Mutating a minibinder against an actinomycete N-acetyltransferase

The binder covers a patch of an N-acetyltransferase from Actinomycetota made up of the enzyme's N-terminal tail, the charged face of a helix, parts of two strands and several loops, some rich in arginine. It is a 72-residue minibinder that presents two helices and a short C-terminal loop to this surface.

Target sequence: MSDQAFVPDDFTVPSHLATPRFRLEPLGPQHNAADHAAWTGSIEHIRATPGFRDRKWPPADGMTLEANLADLERHADDFGRRRGFTYTVLDPATGDVIGCVYIYPSRRTDHDAAVSSWVRADRAELDVPVYEAVTAWLSTHWPFGSITYHPR

Starting binder: GEEAANDIIREIEFFVFEIVMRIRRLLRKAEDYRDNNGGNSPFANRIIRILKRILKILDKILDKLDDLRNYQ

Predicted starting complex, target first:
């Protein structure tokens, strides 16, 4: 393993996580309109979510589709370069965007990764299930020994 | 513009992450050396303390870079 790589070179990054109530897949530019609609309709809810209370995103006035696309392109680029892994959370029946999960190197130098997630306001009941599923997934299918993920 | 500044901040942040990962590997090596030499080596203890101090400085740098971030 490279001594500066976020994940080992031989690690196969998971392409999805499926549960009965939601499905995760890599966030990409194709999700822009649905992702933008999901978070701009839930700004106050997301800002109250553990891990987002002290962050500048989401901005109170939203952002343009073009600015959101730039953010999604950055996440997709990070994913392809294996330096950060962002997944959109989808309804398995409808394909609607429920939320997002971000897996990046920890800003705490004694932890391997930092994880944050949000769900849209009208699906708030899924916040704890997403947290629990992602926590379990990271412990069983990822090479991290320690993570920061604000508890629910 | 603002997007160009955000890209520079992101690249600095990932550069710092790479340094952190290297220092953590060196810390593990120093700890292994200590453990292989009776568990109390003054030389290894000094190196471990230096490496841990470097990591604390890097924590603060990463906090400052996070304060500049306005995207997600």
């Amino acid at each position: 393993m490279s001594d500066q790589a976020f994940v080992p070179d031989d690690f196969t990054v998971p392409s999805h996580l499926a549960t009965p109530r939601f499905r995760l897949e890599p966030l990409g530019p194709q999700h822009n309109a649905a992702d933008h609609a999901a978070w701009t309709g839930s700004i106050e809810h997301i800002r109250a979510t553990p891990g987002f209370r002290d962050r500048k995103w989401p901005p109170a006035d939203g952002m343009t589709l073009e600015a959101n696309l730039a953010d999604l392109e950055r996440h997709a680029d990070d994913f392809g370069r294996r330096r950060g892994f962002t997944y959109t959370v989808l309804d398995p029946a409808t394909g609607d965007v429920i939320g997002c999960v971000y897996i990046y190197p920890s800003r705490r130098t004694d932890h391997d990764a930092a994880v944050s997630s949000w769900v849209r306001a009208d699906r708030a009941e899924l916040d704890v299930p997403v947290y629990e599923a992602v926590t379990a997934w990271l412990s069983t299918h990822w090479p991290f020994g320690s993570i920061t993920y604000h508890p629910r | 513009g603002e997007e160009a500044a955000n890209d520079i901040i992101r690249e600095i942040e990932f550069f710092v992450f790479e340094i952190v990962m290297r220092i953590r590997r060196l810390l593990r090596k120093a700890e292994d050396y200590r453990d292989n030499n009776g568990g109390n080596s003054p030389f290894a203890n000094r190196i471990i303390r230096i490496l841990k101090r470097i990591l604390k400085i890097l924590d603060k740098i990463l906090d400052k870079l996070d304060d500049l971030r306005n995207y997600q």

All structures and outcomes here come from computation, and none from experiment. Each design mutates the template, meaning the best binder so far, and is compared with it. Mutations always refer to the binder.

1. Q: What do L55I and D67Y, both in the second helix, do to the starting binder? A: Predicted affinity falls steeply. In the template, Leu55 rests on the target's Thr109 and hydrogen-bonds to it through the backbone, while Asp67 has a backbone hydrogen bond to the target's Lys56. The mutant cannot be placed reliably, so its contacts are unknown and neither mutation can be singled out.

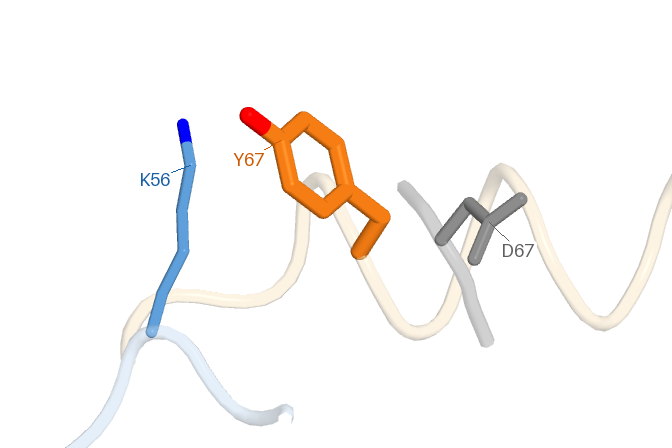
D67Y near the target's Lys56, with the old side chain in gray, the new one in orange and target residues in blue. Throughout, dashed lines are the polar contacts of just the one model drawn; a bond that most other predictions lack is treated as absent in the text.

2. Q: How does the binder fare with E3Q and F14L in the first helix? A: The pair is predicted to be very harmful, and no dependable complex emerges. Glu3 only grazes the target's Ala70 and Arg74, whereas Phe14 lies against its Asp78, Arg83 and Tyr104. Losing that broad aromatic face is the likelier cause, though this design does not separate the two.

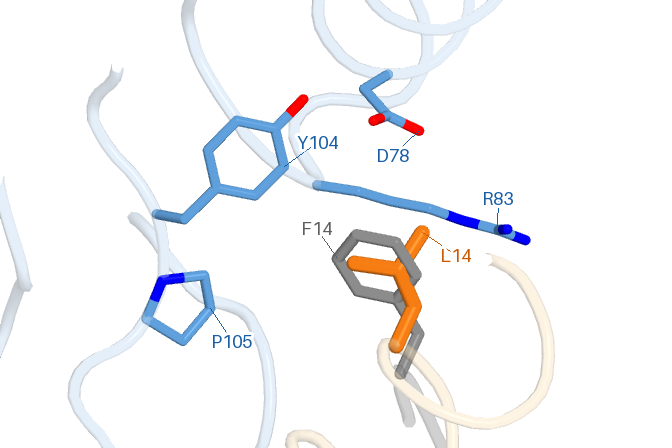
F14L with the target's Asp78, Arg83, Tyr104 and Pro105.

3. Q: Suppose L55E is combined with Y71V in the C-terminal loop. What follows? A: Predicted binding is much weaker, with no trustworthy placement. Glutamate puts a charge where Leu55 meets the target's Thr109, and valine removes a ring that just brushes the target's Trp57, Asp71 and Arg74. Leu55 may be sensitive, but both of its replacements come with another mutation.

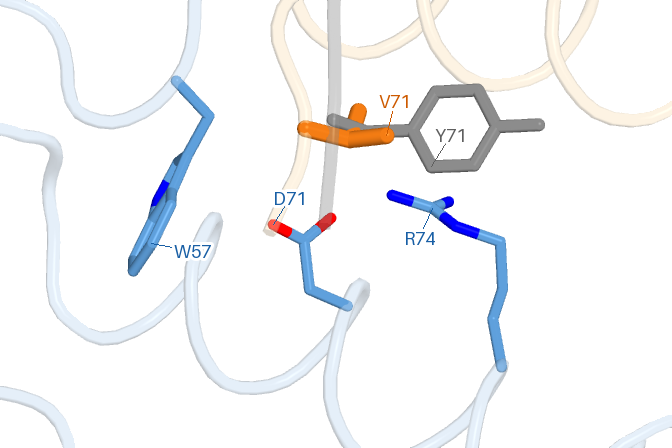
Y71V with the target's Trp57, Asp71 and Arg74.

4. Q: What is the effect of L62D in the second helix with Q72K at the C-terminus? A: They are expected to reduce affinity sharply. Leu62 normally lies along the target's Arg107, and Gln72 against its Trp57 and Tyr102. Both mutations bring charge to packing sites, which may be costly, but the mutant's position is too uncertain to show this.

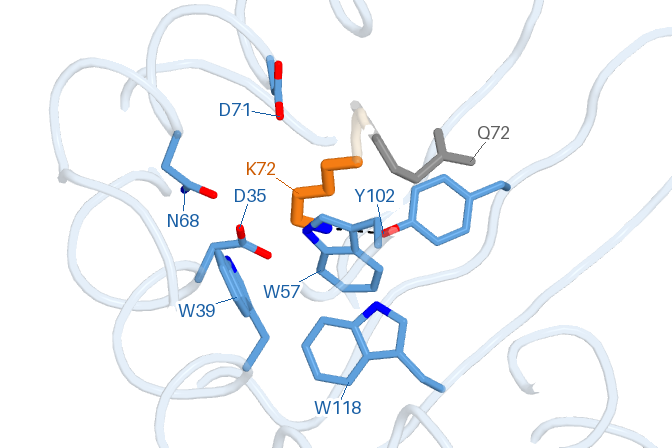
Q72K among target residues including Asp35, Trp57, Asp71 and Tyr102.

5. Q: What happens when D59E and D66F replace two aspartates of the second helix? A: They are predicted to boost binding greatly. Glu59 keeps the aspartate's hydrogen bonds to the target's Thr109 and also packs against its Arg108, despite lying near the like-charged Asp110. Phe66 gives up a salt bridge to the target's Arg107 but lies against both that residue and Arg55, plausibly because an aromatic ring suits arginine's flat, charged end. The binder's Arg10 also gains a salt bridge to the target's Asp77. Both mutations enter the template.

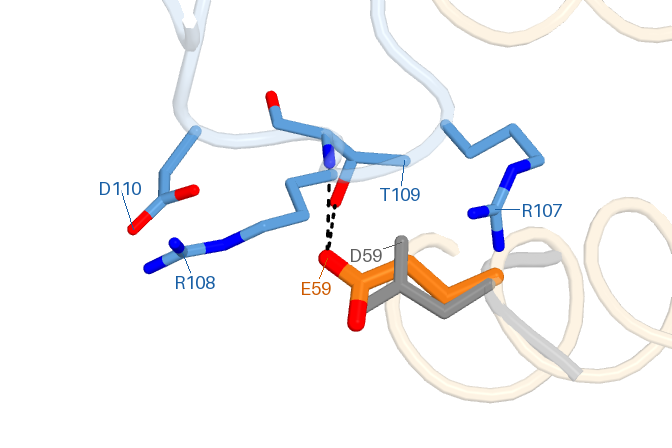
D59E with the target's Arg107, Arg108, Thr109 and Asp110.

6. Q: What comes of R25D in the first helix together with E59D? A: Predicted affinity falls. Arg25 lies against the target's Asp3, and Asp25 sets a negative charge beside that acid. Asp59 still hydrogen-bonds to the target's Thr109 but no longer reaches Arg108. Charge repulsion, the shorter reach or both could be responsible.

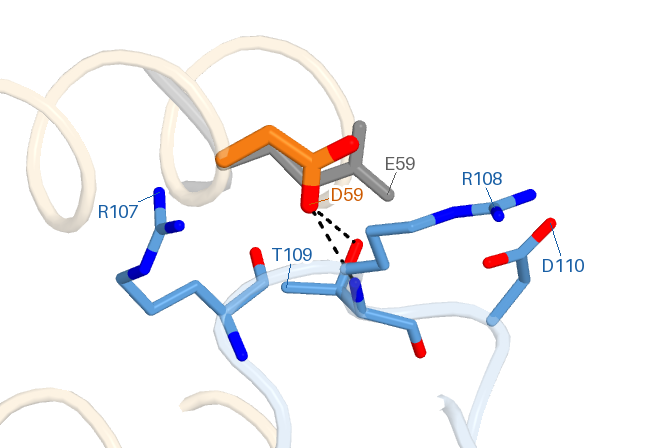
E59D with the target's loop from Arg107 to Asp110.

7. Q: How do E18N in the first helix and D63E in the second compare with the template? A: They are predicted to be harmless, though no help. Asn18 touches the target's Gln4 as Glu18 does. Glu63 preserves the salt bridge to the target's Arg107 and adds some packing there. The chemistry changes little at either site, and the template stays.

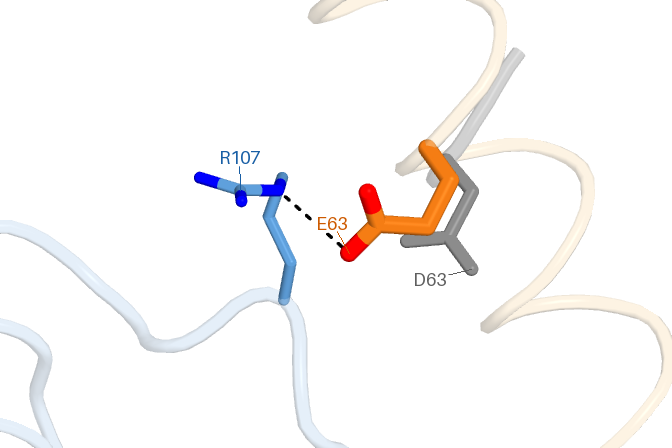
D63E beside the target's Arg107.

8. Q: What if R10Q and R24E replace two arginines of the first helix? A: The pair is predicted to diminish binding severely, leaving no credible arrangement of the complex. Arg10 forms salt bridges with the target's Asp77 and Asp78. Arg24 pairs with the target's Asp112 and hydrogen-bonds to the Thr109 backbone. Glutamine cannot form a salt bridge and glutamate would repel an aspartate, so either loss could matter.

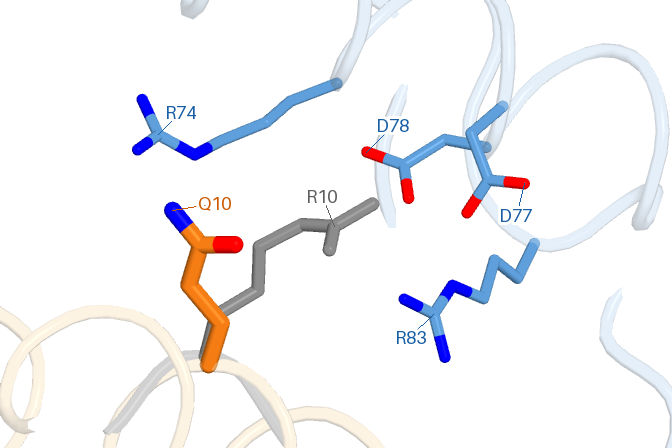
R10Q, laid onto the template's pose, with the target's Arg74, Asp77, Asp78 and Arg83.

9. Q: Where do E59R and Q72N leave the binder? A: Predicted affinity is about the same, so neither is kept. Arg59 loses the hydrogen bonds to the target's Thr109 and packs against Arg108 despite their shared charge, while the binder's Arg24 picks up contact with the target's Asp110. Asn72 stays against the target's Trp57 and Tyr102, trading a hydrogen bond to Arg55 for one to Tyr102. The hydrogen bonds from position 59 seem dispensable.

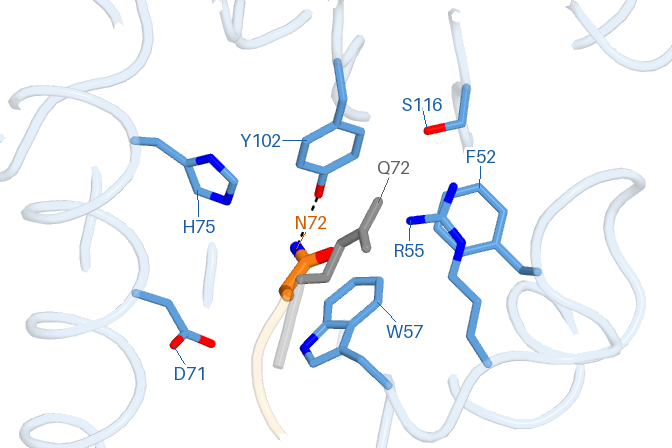
Q72N among target residues including Arg55, Trp57, His75 and Tyr102.

10. Q: What results from E11K in the first helix plus E59F? A: Predicted binding is far weaker, and the binder finds no convincing position. Glu11 forms a salt bridge with the target's Arg83, which lysine would repel. Phe59 would bring a rigid, nonpolar ring to the target's polar Arg108 and Thr109. Their separate effects are unknown.

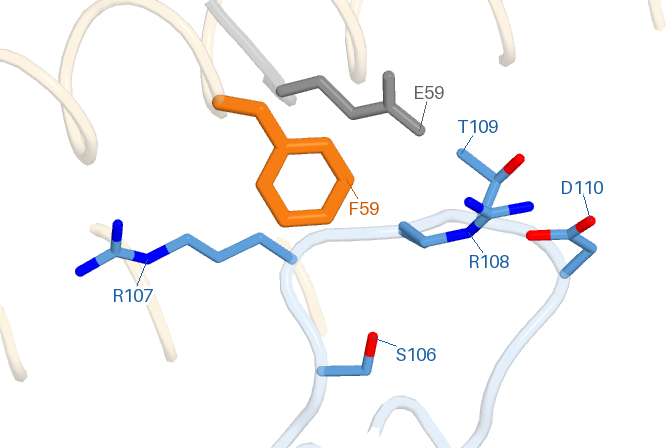
E59F with the target's loop from Ser106 to Asp110.

11. Q: How does the first helix respond to F14P and R25F? A: They are expected to reduce affinity greatly. Pro14 has no lasting contact with the target, where Phe14 covers Asp78, Arg83 and Tyr104, and proline also tends to disrupt helices. Phe25 lies against the target's Asp3 and Gln4. The binder shifts, and its Asp7 and Arg10 lose contacts with the target's Arg74. Position 14 is again a suspect, without being isolated.

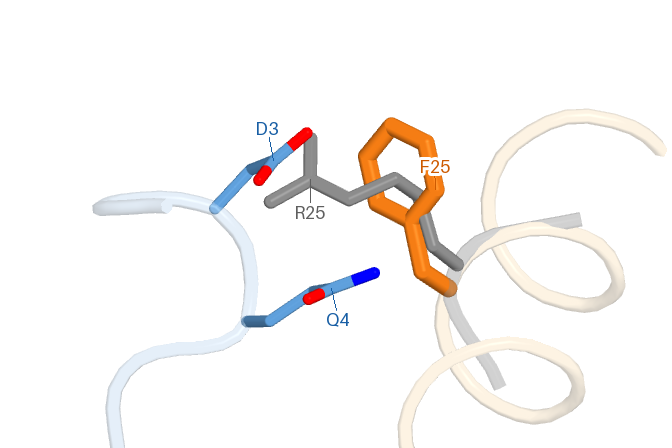
R25F near the target's Asp3 and Gln4, with the old binder laid onto the new pose.

12. Q: What does F66V do on its own? A: It is predicted to diminish binding. Val66 still touches the target's Arg107 but loses the contact that Phe66 makes with Arg55. A small hydrophobic side chain apparently cannot span the two arginines, which suggests that the ring contributes to the gain in design 5.

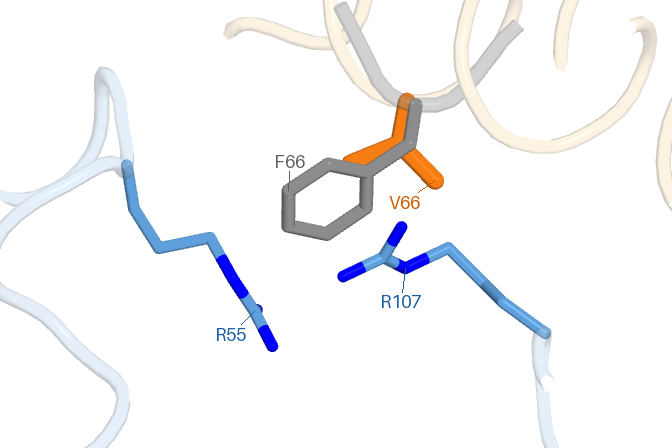
F66V with the target's Arg55 and Arg107.

13. Q: What is the outcome when E18D accompanies E59R? A: Predicted binding is essentially unchanged, and the template stands. Asp18 loses steady contact with the target's Gln4, and Arg59 again packs against the target's Arg108 without bonding to Thr109. Position 18 appears to contribute little. At position 59, a long, flexible side chain may matter more than the sign of its charge.

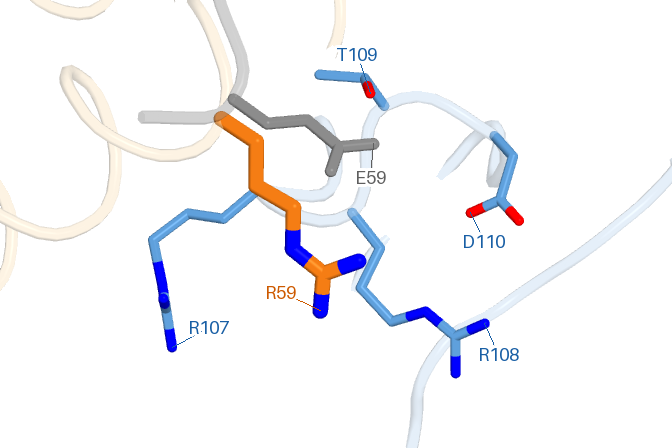
E59R with the target's Arg107, Arg108, Thr109 and Asp110.

14. Q: What follows from R24Y alone? A: Predicted affinity drops a long way. Arg24 holds the target's Asp112 by a salt bridge and the Thr109 backbone by a hydrogen bond, whereas Tyr24 makes no consistent contact. The binder moves, its Phe17 leaving the target's Arg107 and its Arg22 losing packing against the target's Asp3. Arg24 therefore looks like an anchor, and its loss might also account for design 8.

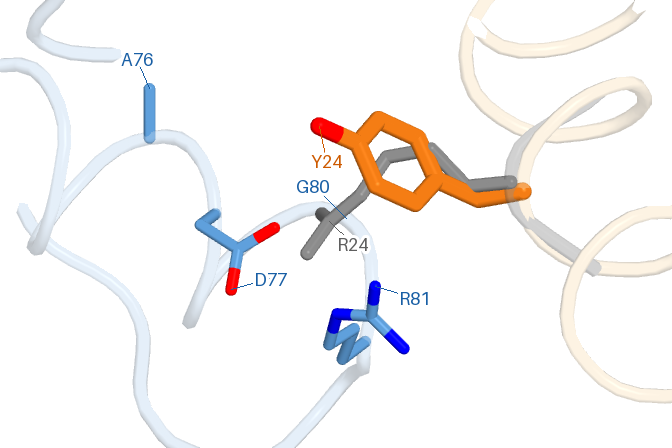
R24Y, with the old binder laid onto the new pose and the target's Ala76, Asp77, Gly80 and Arg81 drawn.

15. Q: How does E3M, near the binder's N-terminus, affect the complex? A: It is predicted to be harmless, with no gain to carry forward. In this template Glu3 forms a salt bridge with the target's Arg74, while Met3 only skims Ala70 and Arg74. This peripheral ion pair seems expendable, which points further toward F14L as the cause in design 2.

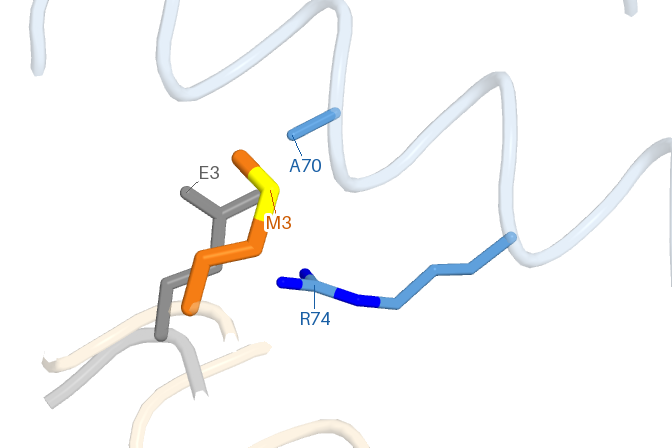
E3M near the target's Ala70 and Arg74.

16. Q: What does M21T in the first helix change? A: Predicted affinity holds roughly level. Met21 lies against the target's Gln4, Ala5, Phe6 and Pro105, and the shorter Thr21 reaches only Gln4, although the binder's Arg24 gains packing on the target's Thr109. The contacts do not explain why so much lost packing costs so little. The template keeps methionine.

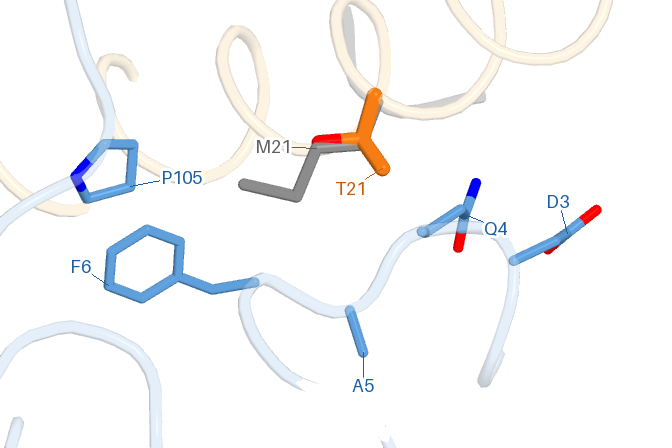
M21T with the target's Asp3, Gln4, Ala5, Phe6 and Pro105.

17. Q: What is the effect of R10K? A: It is expected to leave affinity about where it is, and is not adopted. Lys10 keeps the salt bridge to the target's Asp78 but drops the arginine's contacts with Arg74 and Asp77, and its closeness to the like-charged Arg83. The binder's Phe14 gains contact with the target's Pro105. A positive charge near Asp78 may be enough here.

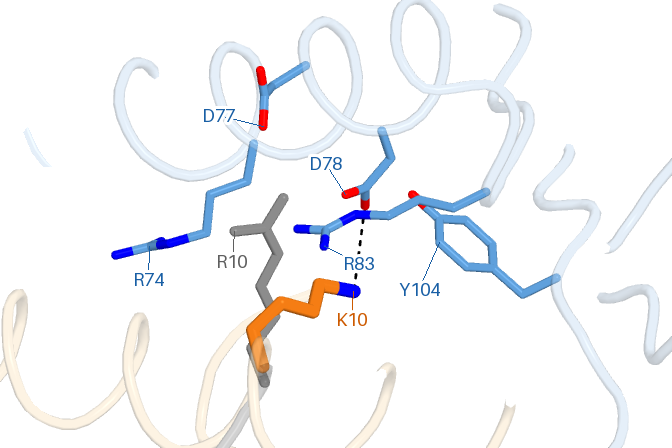
R10K with the target's Arg74, Asp77, Asp78, Arg83 and Tyr104.

18. Q: How do E11P and E18L fare together? A: The combination is predicted to be harmful. Pro11 loses the salt bridge to the target's Arg83 and may distort the helix, while Leu18 still touches the target's Gln4. Since other replacements at position 18 are tolerated, proline is the more probable cause, though leucine is not tested alone.

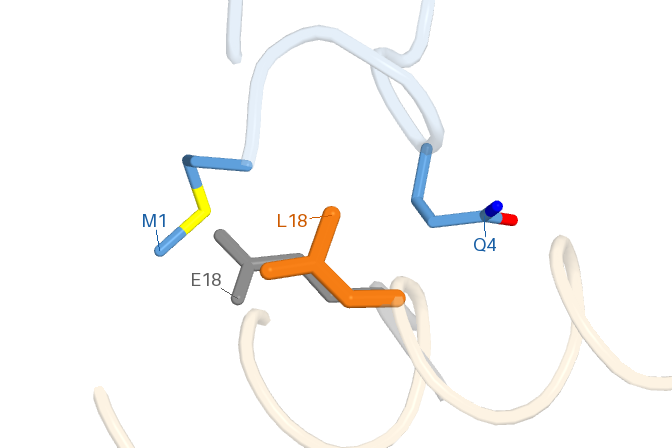
E18L near the target's Met1 and Gln4.

19. Q: What does Q72H do at the binder's C-terminus? A: It is expected to enhance affinity. Gln72 packs against the target's Trp57 and Tyr102 and hydrogen-bonds to its Arg55. His72 gives up that bond, keeps the packing and extends it to the target's Asp35, Asp71, Leu72 and Cys100, with new hydrogen bonds to Asp35 and Tyr102. A ring that is both aromatic and polar seems to fill this mixed pocket better than glutamine or asparagine. The mutation is kept.

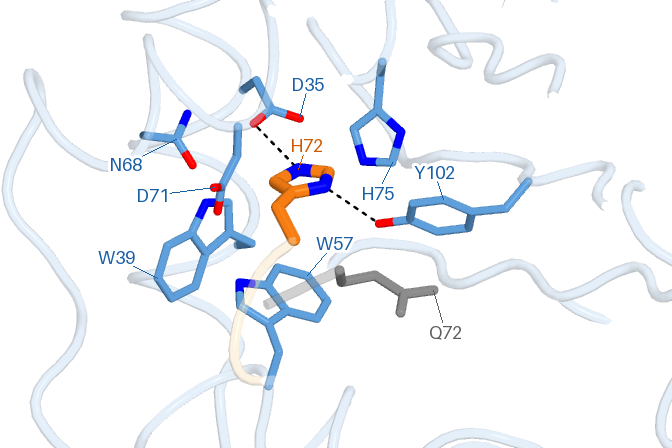
Q72H among target residues including Asp35, Trp57, Asp71, His75 and Tyr102.

Design 19 is the best overall. It carries D59E, D66F and Q72H, its interface is modelled with confidence, and its predicted binding is far stronger than that of the starting binder.

Final binder: GEEAANDIIREIEFFVFEIVMRIRRLLRKAEDYRDNNGGNSPFANRIIRILKRILKILEKILDKLFDLRNYH

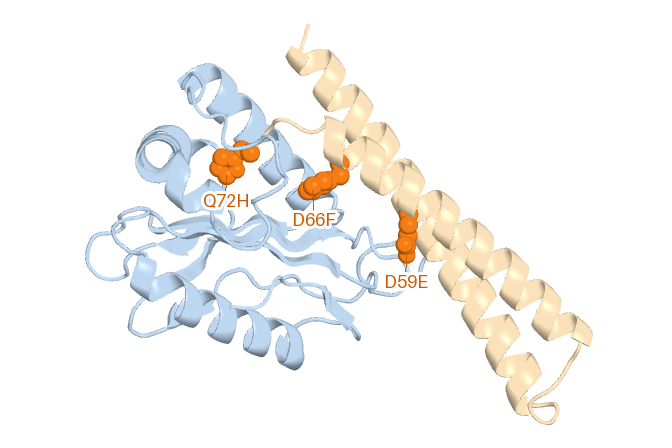
The final complex, with the target in pale blue, the binder in pale orange and the side chains that differ from the start as orange spheres.

The predictions favor three features most directly, each supported by a single mutation: arginine at binder position 24 to hold the target's Asp112 and Thr109 backbone, a large aromatic side chain at 66 to span the target's Arg55 and Arg107, and histidine at 72 in the pocket around the target's Asp35, Trp57 and Tyr102. They accept either arginine or lysine at binder position 10, facing the target's Asp78, and either glutamate or arginine at 59, long enough to reach the target's Arg108.

With less certainty, because the mutations come in pairs, they favor keeping the binder's Phe14 against the target's Tyr104 and Arg83, Glu11 opposite the target's Arg83, Arg25 beside the target's Asp3, and Leu55 and Leu62 along the target's loop from Arg107 to Thr109. Binder positions 3, 18, 21 and 63 tolerate some change. The predictions argue against proline within the first helix, against reversing the charges at binder positions 11, 24 and 25, and against shrinking the aromatic side chains at 14 and 66.